Q: The target is an IS30 family transposase from Bacilli.

Target sequence: MRTKNIDLLEKLSRSTKDKGSTPRKNKRIHGPSIDQRPSSINDRSQFGHWEIDTVIGQKKSTEPVLLTLVERQTRFELVMKLAGKDSASVTQAVAQLKQRAGDEFPRLFKSITADNGSEFADLYELLQETLQVYFAHPYASWERGSSENQHKFIRRFLPKGMSLRDMSETQCLRIQQWMNDYPRRILDYETPHERFVRAFHQERQFA

Starting minibinder: SSDEDEEEIEELEEEAEELIESIVNIMFGLFFSANNGDDDDDDDDDDDEEKKIKLLKKLLKRYKKTLKKLEKKMKKLQ

Predicted starting complex, target first:
């Protein structure tokens, strides 16, 4: 019998009187909130909407990390090694990707959703004139379910605590290739690569 | 005749599929498979990125051209 909890609940309900705490200023997000993301993006029915995240090996400020981008419709994933978990490293990697894609970048990247980590602090300023950038609420990692699911696959190659210092760019691309060539039950046993190629082809036909 | 046009349509569709797959692989994947197995992992400099961008532009141009030919041939069969 938990009569103590009933008393606590009454006290909590009485004390929720107000909001004298507008000054949660240290919980700012880096740009537009995920609440502004249209529902048509949330259901994964449209191509070109990505989630960006980092995967940590060792918890040291000097350690490299992996940057991941997953396309929500196809589960196609990009895996890149960064020198560190910082905004400059993330911004440089995304800028390189944009340069490589050239005029195709807006057709392939219509939006990017990130968590509110400091490594993504400059992402909105970098991309706002090209695509929509959204940020998950602080401490709400469940709002980016595609990244969480794909991290399970990456952990097969990168157990927690493993250093990324000796991991080559080629090894990152092999992990990426394995993930994108693996048949997925949720994709009716097609691969993310097959789905992405088809979707990209469809985008070009409507240009 | 229409049999020749249908065969050409099949060839154009195959070319488009090969081009778009190559474009995706180069844009997001391993670029150096044509260099085979020298395995010199020290020559990833700015020249490699510029070569990827030039190749992508060339392949995209061919892909767009192939799609235009395919559209033209399909209209001819209507």
């Amino acid at each position: 019998m938990r009569t103590k909890n009933i008393d606590l609940l009454e006290k909590l309900s009485r004390s929720t009187k107000d909001k004298g705490s507008t000054p949660r200023k240290n919980k700012r997000i880096h740009g537009p909130s995920i609440d502004q993301r249209p529902s048509s993006i949330n259901d994964r029915s449209q191509f070109g909407h990505w989630e960006i995240d980092t995967v940590i090996g060792q918890k040291k400020s000097t350690e490299p990390v992996l940057l991941t981008l997953v396309e929500r419709q196809t589960r196609f994933e990009l895996v890149m090694k960064l020198a560190g978990k910082d905004s400059a490293s993330v911004t440089q990697a995304v800028a390189q990707l944009k340069q490589r894609a050239g005029d195709e970048f807006p057709r392939l990247f219509k939006s990017i959703t990130a968590d509110n980590g400091s490594e993504f602090a400059d992402l909105y300023e970098l991309l706002q004139e090209t695509l929509q950038v959204y940020f998950a609420h602080p401490y709400a990692s469940w709002e980016r379910g595609s990244s969480e699911n794909q991290h399970k696959f990456i952990r097969r190659f990168l157990p927690k605590g493993m250093s990324l210092r000796d991991m080559s760019e080629t090894q990152c691309l092999r992990i990426q290739q394995w993930m994108n060539d693996y048949p997925r039950r949720i994709l009716d046993y097609e691969t993310p690569h097959e789905r992405f190629v088809r979707a990209f082809h469809q985008e070009r036909q409507f240009a | 005749s229409s049999d020749e046009d249908e065969e050409e349509i099949e060839e154009l569709e195959e070319e488009a599929e090969e081009l778009i797959e190559s474009i995706v692989n180069i844009m997001f994947g391993l670029f150096f498979s044509a260099n085979n197995g020298d395995d010199d992992d020290d020559d990833d400099d700015d020249d490699d990125e510029e070569k990827k961008i030039k190749l992508l532009k060339k392949l995209l141009k061919r892909y767009k051209k192939t799609l235009k030919k395919l559209e033209k041939k399909m209209k001819k069969l209507q």

Every structure and binding outcome discussed here is a computed prediction, not a measurement.

What does the binder mutation S33->L do?

A: Predicted binding is about the same. S33, in the loop between the binder's helices, has no steady contact, whereas leucine rests against target T170, L173, R174 and Q177. The pose shifts, however, adding salt bridges from the second helix while binder V24, M27 and L30 each give up a contact. These changes may cancel, and the starting design remains the current lead.

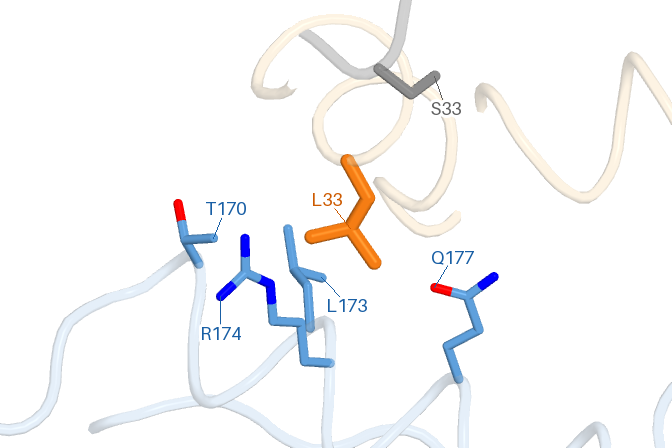
S33->L near target T170, L173, R174 and Q177, with the old binder laid onto the new pose, the old side chain gray, the new one orange and target residues blue. Here and below, any dashes link polar atoms that lie close in one sampled model; the text goes by what most predictions agree on, which may be fewer bonds.

Q: What about M27->V, in the first helix?

A: This mutant is less likely to bind, by the model. Methionine packs against target A101 and L108, and its backbone hydrogen-bonds to target R100. Valine keeps only the A101 contact, probably because a short, branched side chain cannot reach as far. The mutation is dropped.

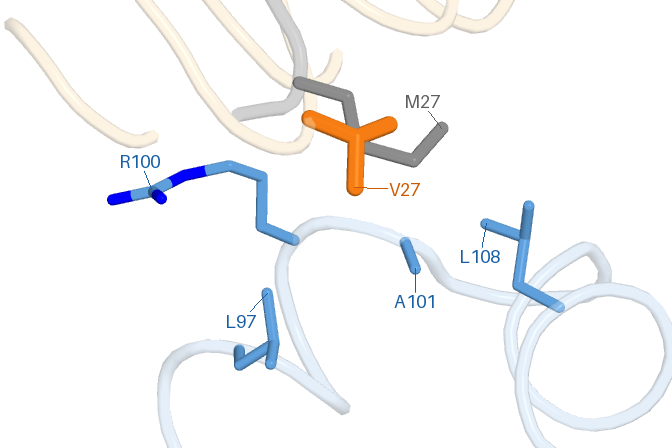
M27->V with target L97, R100, A101 and L108.

Q: And G29->S, at the start of the loop?

A: It is a large predicted loss, with no reliable pose. Binder G29 only grazes target L173 and Q176, so its contacts explain little. The loop may need a backbone shape that glycine adopts easily, or there may be no room for a side chain.

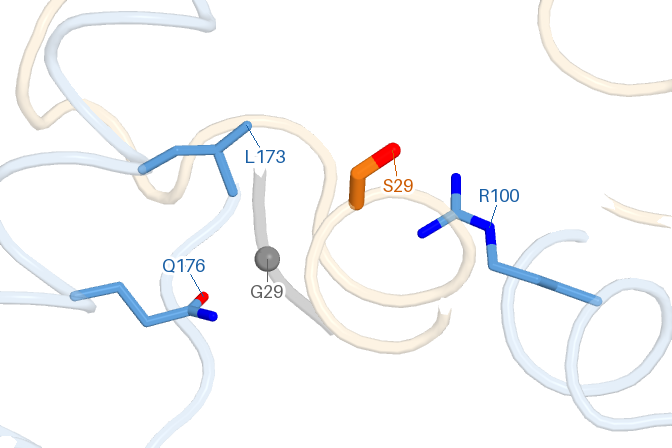
G29->S laid onto the earlier design's pose, with target R100, L173 and Q176.

Q: How does V24->W fare in the first helix?

A: Predicted binding is far weaker, and the model cannot place the mutant with confidence. Valine sits against a hydrophobic patch formed by target F196, V197 and F200. Tryptophan is also hydrophobic, but its double ring is probably too bulky to let the helix settle there.

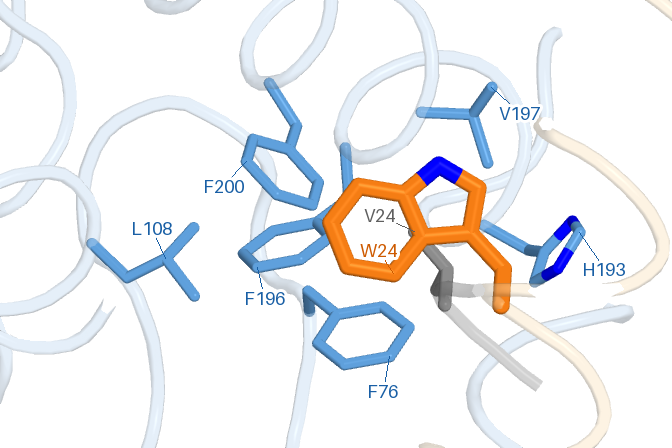
V24->W laid onto the earlier design's pose, with target F76, L108, H193, F196, V197 and F200.

Q: What happens with Y63->F, in the second helix?

A: The prediction hardly moves. Tyrosine packs against target H201 and R204 and hydrogen-bonds to H201. Phenylalanine keeps the packing without the bond, suggesting that the hydroxyl is dispensable. Elsewhere, binder E21 replaces binder N25 as the hydrogen-bond partner of target H193. The current lead keeps its tyrosine.

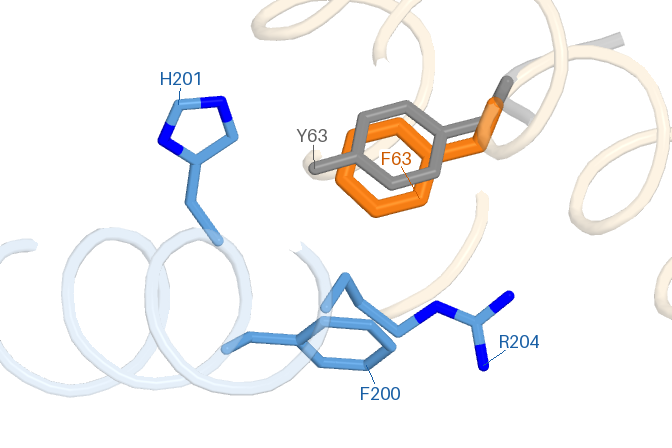
Y63->F with target F200, H201 and R204.

Q: What is the result of N25->S, in the first helix?

A: It is predicted to weaken binding sharply, leaving no dependable pose. Asparagine hydrogen-bonds to target H193, and serine may be too short to do so. That is unlikely to be the whole explanation, since the Y63->F mutant loses the same bond without harm, albeit with binder E21 stepping in.

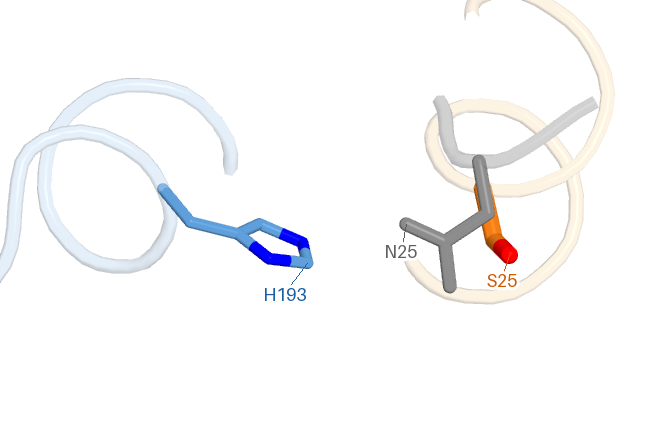
N25->S with target H193.

Q: Does D46->E, in the second helix, change anything?

A: By the score, it is about level with the current lead. Neither aspartate nor glutamate makes a steady contact with the target. The mutation keeps the negative charge and adds a little length away from the interface, so it is unsurprising that little changes.

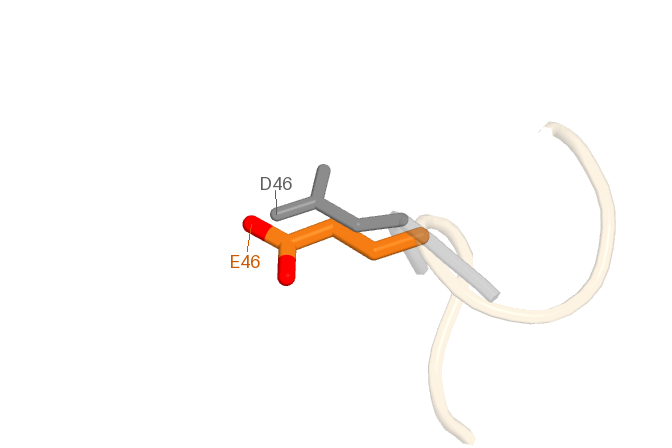
D46->E, with no target residue close enough to be drawn.

Q: How about F28->L, at the end of the first helix?

A: The mutant is much less likely to bind, by the model, which finds no convincing pose. Phenylalanine nestles among target F76, L78, L97, L108, F109 and F196, while its backbone hydrogen-bonds to target Q176. Leucine is smaller and lacks the flat aromatic face, so it probably fills this hydrophobic pocket poorly.

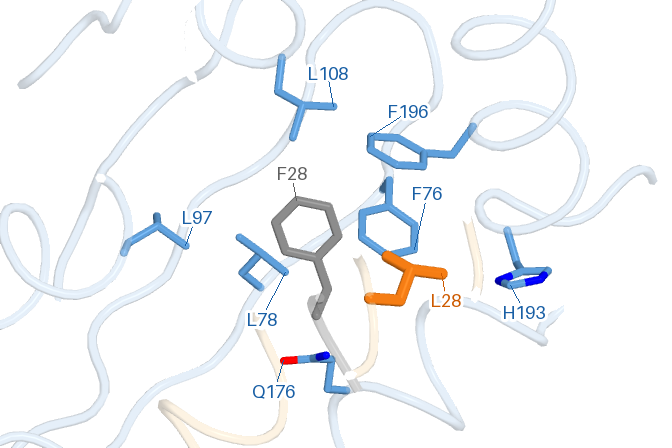
F28->L with target F76, L78, L97, L108, Q176, H193 and F196.

Q: And F28->Y at the same position?

A: This too is a large predicted loss without a trustworthy pose. Tyrosine keeps the ring but adds a hydroxyl, which would need both space and a polar partner among those hydrophobic target side chains. Taken with leucine, it suggests a pocket selective for phenylalanine's size and nonpolar character. F28 stays.

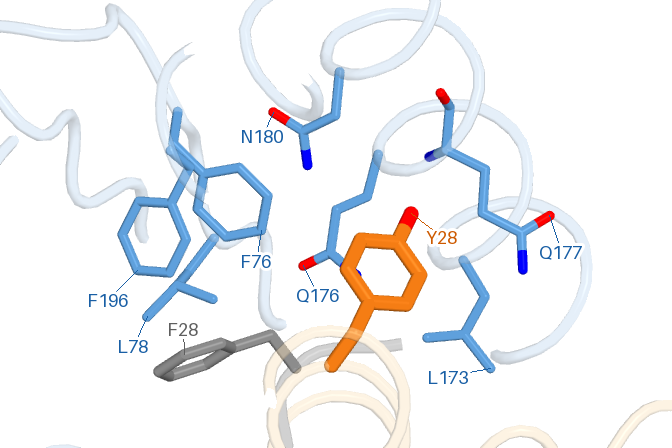
F28->Y with target F76, L78, L173, Q176, Q177, N180 and F196.

Q: What does I53->M do in the second helix?

A: Predicted binding is essentially unchanged. Isoleucine and methionine both lie against target R100. Arginine has a hydrocarbon stretch below its charged tip, and either nonpolar side chain seems able to cover it. The current lead keeps isoleucine.

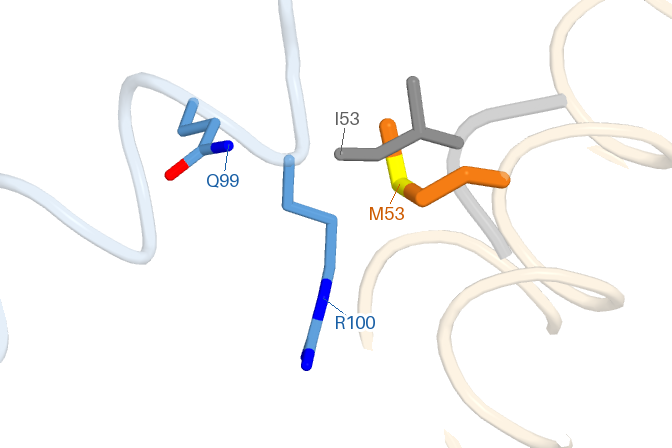
I53->M with target Q99 and R100.

Q: What comes of V24->A?

A: It is far inferior by the score, and its placement is uncertain. Alanine's lone methyl group probably leaves a gap where valine meets target F196, V197 and F200. Since tryptophan also fares badly, the site appears to need a hydrophobic side chain of intermediate size.

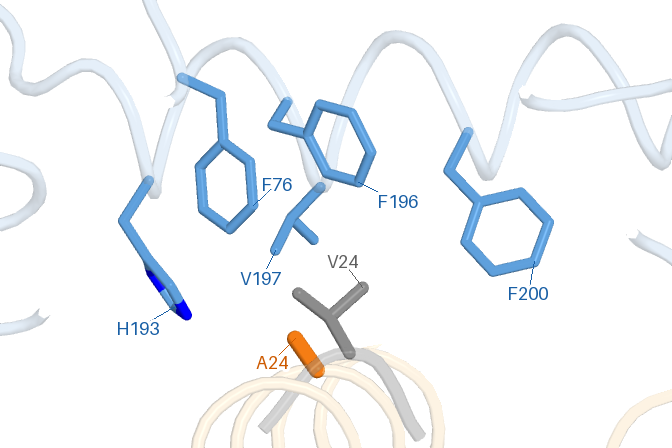
V24->A laid onto the earlier design's pose, with target F76, H193, F196, V197 and F200.

Q: How does M27->K compare with the current lead?

A: Predicted binding is weaker. Lysine keeps the backbone bond to target R100 and adds hydrogen bonds to the backbone of target R100 and A101, but loses methionine's packing against A101 and L108. The pose shifts, and binder F28 loses touch with target F76 and F109. Valine and lysine both forfeit the L108 contact, which suggests that this position needs length and hydrophobicity together.

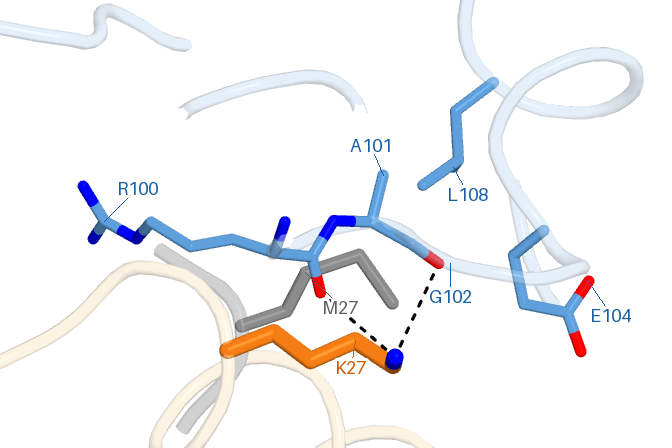
M27->K with target R100, A101, G102, E104 and L108.

Q: And L56->D, in the second helix?

A: There is no real predicted gain or loss. Leucine only brushes target R100, and aspartate has no steady contact at all. An acid near an arginine could in principle form a salt bridge, but none appears, and the mutation is not kept.

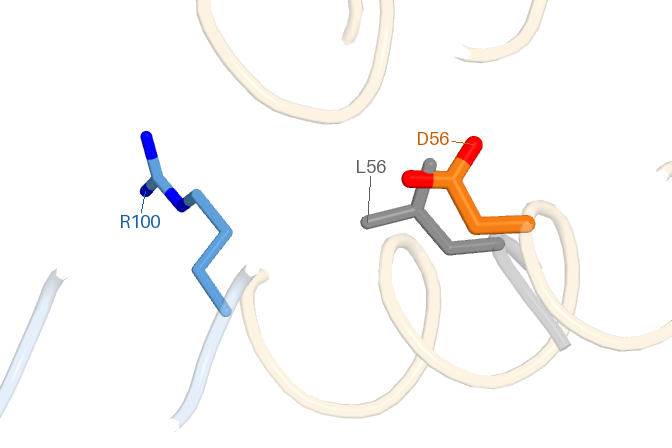
L56->D with target R100.

Q: What is the effect of I20->A, in the first helix?

A: It is predicted to strengthen binding, and the mutant becomes the current lead. Alanine still packs against target F200, as isoleucine does. Binder Y63 now reaches F200 as well, although binder L30 loses its contact with target L173. The smaller side chain may make room for both helices to settle around F200.

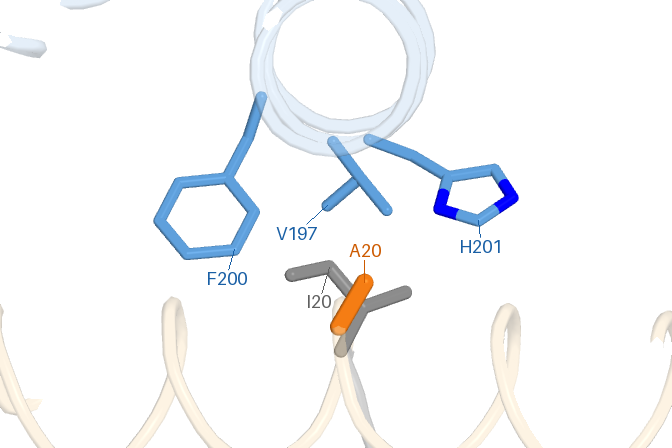
I20->A with target V197, F200 and H201.

Q: What does N25->D do on top of I20->A?

A: The mutant is more likely to bind, by the model, so the current lead now carries both mutations. Aspartate keeps the hydrogen bond to target H193, perhaps as a better acceptor because of its charge. Unlike serine, it also keeps asparagine's reach. Elsewhere, the backbones of binder I26 and L30 gain hydrogen bonds to target R100, binder F28 meets target W50, and binder D45 no longer sits near the like charge of target E169. Any of these could contribute.

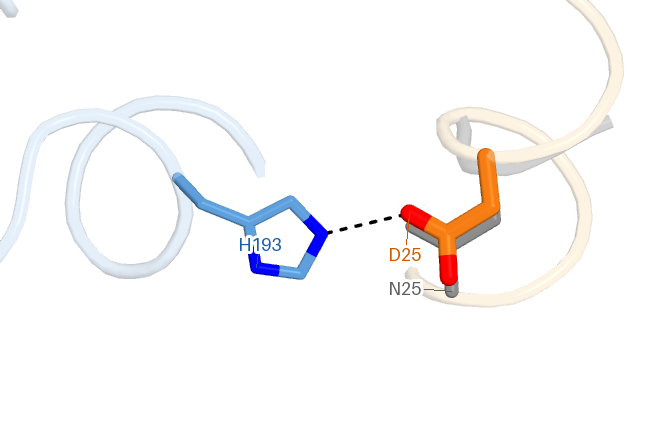
N25->D with target H193.

Q: How does L30->Q, in the loop, fare?

A: It roughly ties with the current lead in predicted binding. Glutamine keeps the backbone bond to target R100 and the packing against target E169, but loses leucine's contact with target L173. Binder F28 also parts from target W50, and binder S33 from E169. Those contacts seem expendable, and a backbone bond needs no particular side chain. Leucine stays.

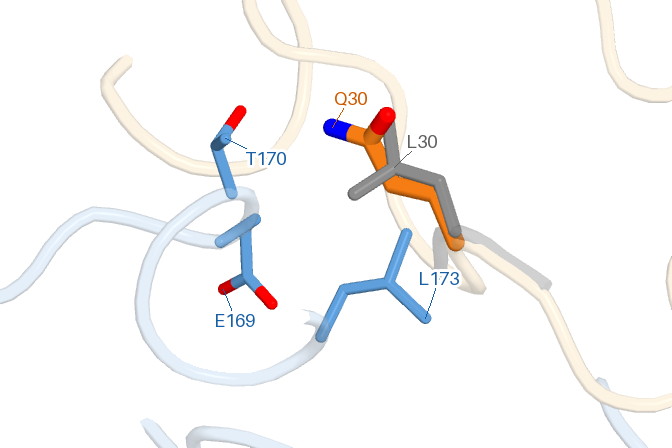
L30->Q with target E169, T170 and L173.

Q: What about E17->Y, in the first helix?

A: Predicted binding is much as before. Glutamate only skims target V197 and H201, while tyrosine packs against both and against target R198. Meanwhile, binder I26, M27 and F28 lose contacts with target R100, E104 and W50, respectively. The added surface may be offset by those losses, and the mutation is not carried forward.

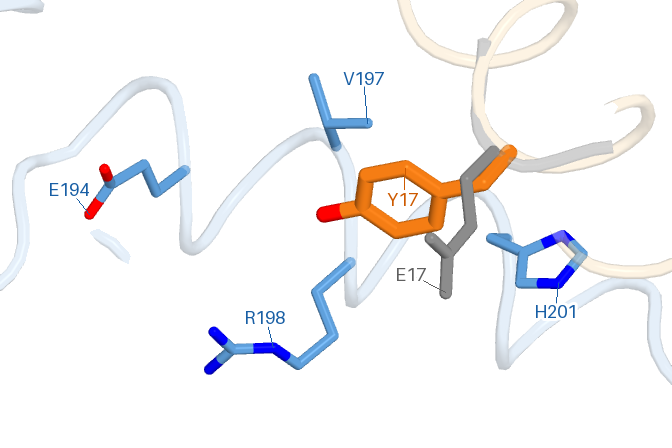
E17->Y with target E194, V197, R198 and H201.

Q: Which design comes out best overall?

A: It is I20->A/N25->D, which has a confidently modelled interface and much stronger predicted binding than the starting design.

Final sequence: SSDEDEEEIEELEEEAEELAESIVDIMFGLFFSANNGDDDDDDDDDDDEEKKIKLLKKLLKRYKKTLKKLEKKMKKLQ

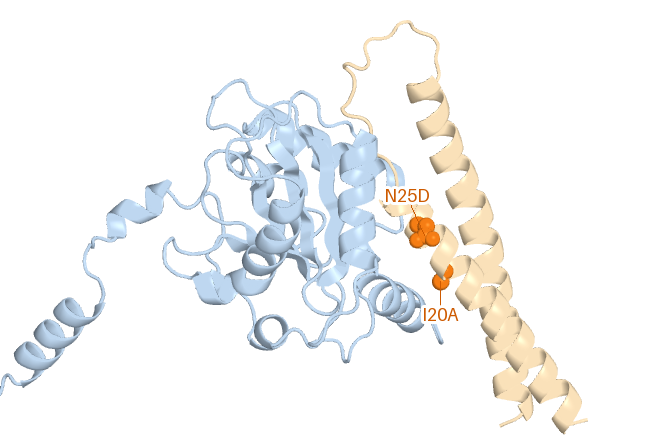
The whole final complex, with the target pale blue, the binder pale orange and the side chains that differ from the start as orange spheres.

Q: What does this target want from a binder?

A: The predictions favor a closely fitted hydrophobic core on the binder's first helix. That means phenylalanine at 28 in the pocket lined by target F76, L78, L97, F109 and F196, a medium-sized valine at 24 against target F196, V197 and F200, and a long, nonpolar methionine at 27 reaching target A101 and L108.

Around that core, they favor a small alanine at binder position 20 beside target F200, aspartate at 25 paired with target H193, and glycine at 29. Target R100 is another focus, bonding to the backbone of binder I26, M27 and L30 and forming a salt bridge with binder E49. In the final model, binder F31 also packs against target L78, M80 and L97, though no mutant tests its importance.

Binder positions 17, 30, 33, 46, 53, 56 and 63 tolerate the substitutions tried, and extra contacts at 17 or 33 bring no predicted gain. The changes to avoid, by the model, are a much larger or smaller residue at 24, a short or charged one at 27, leucine or tyrosine at 28, and serine at 25 or 29.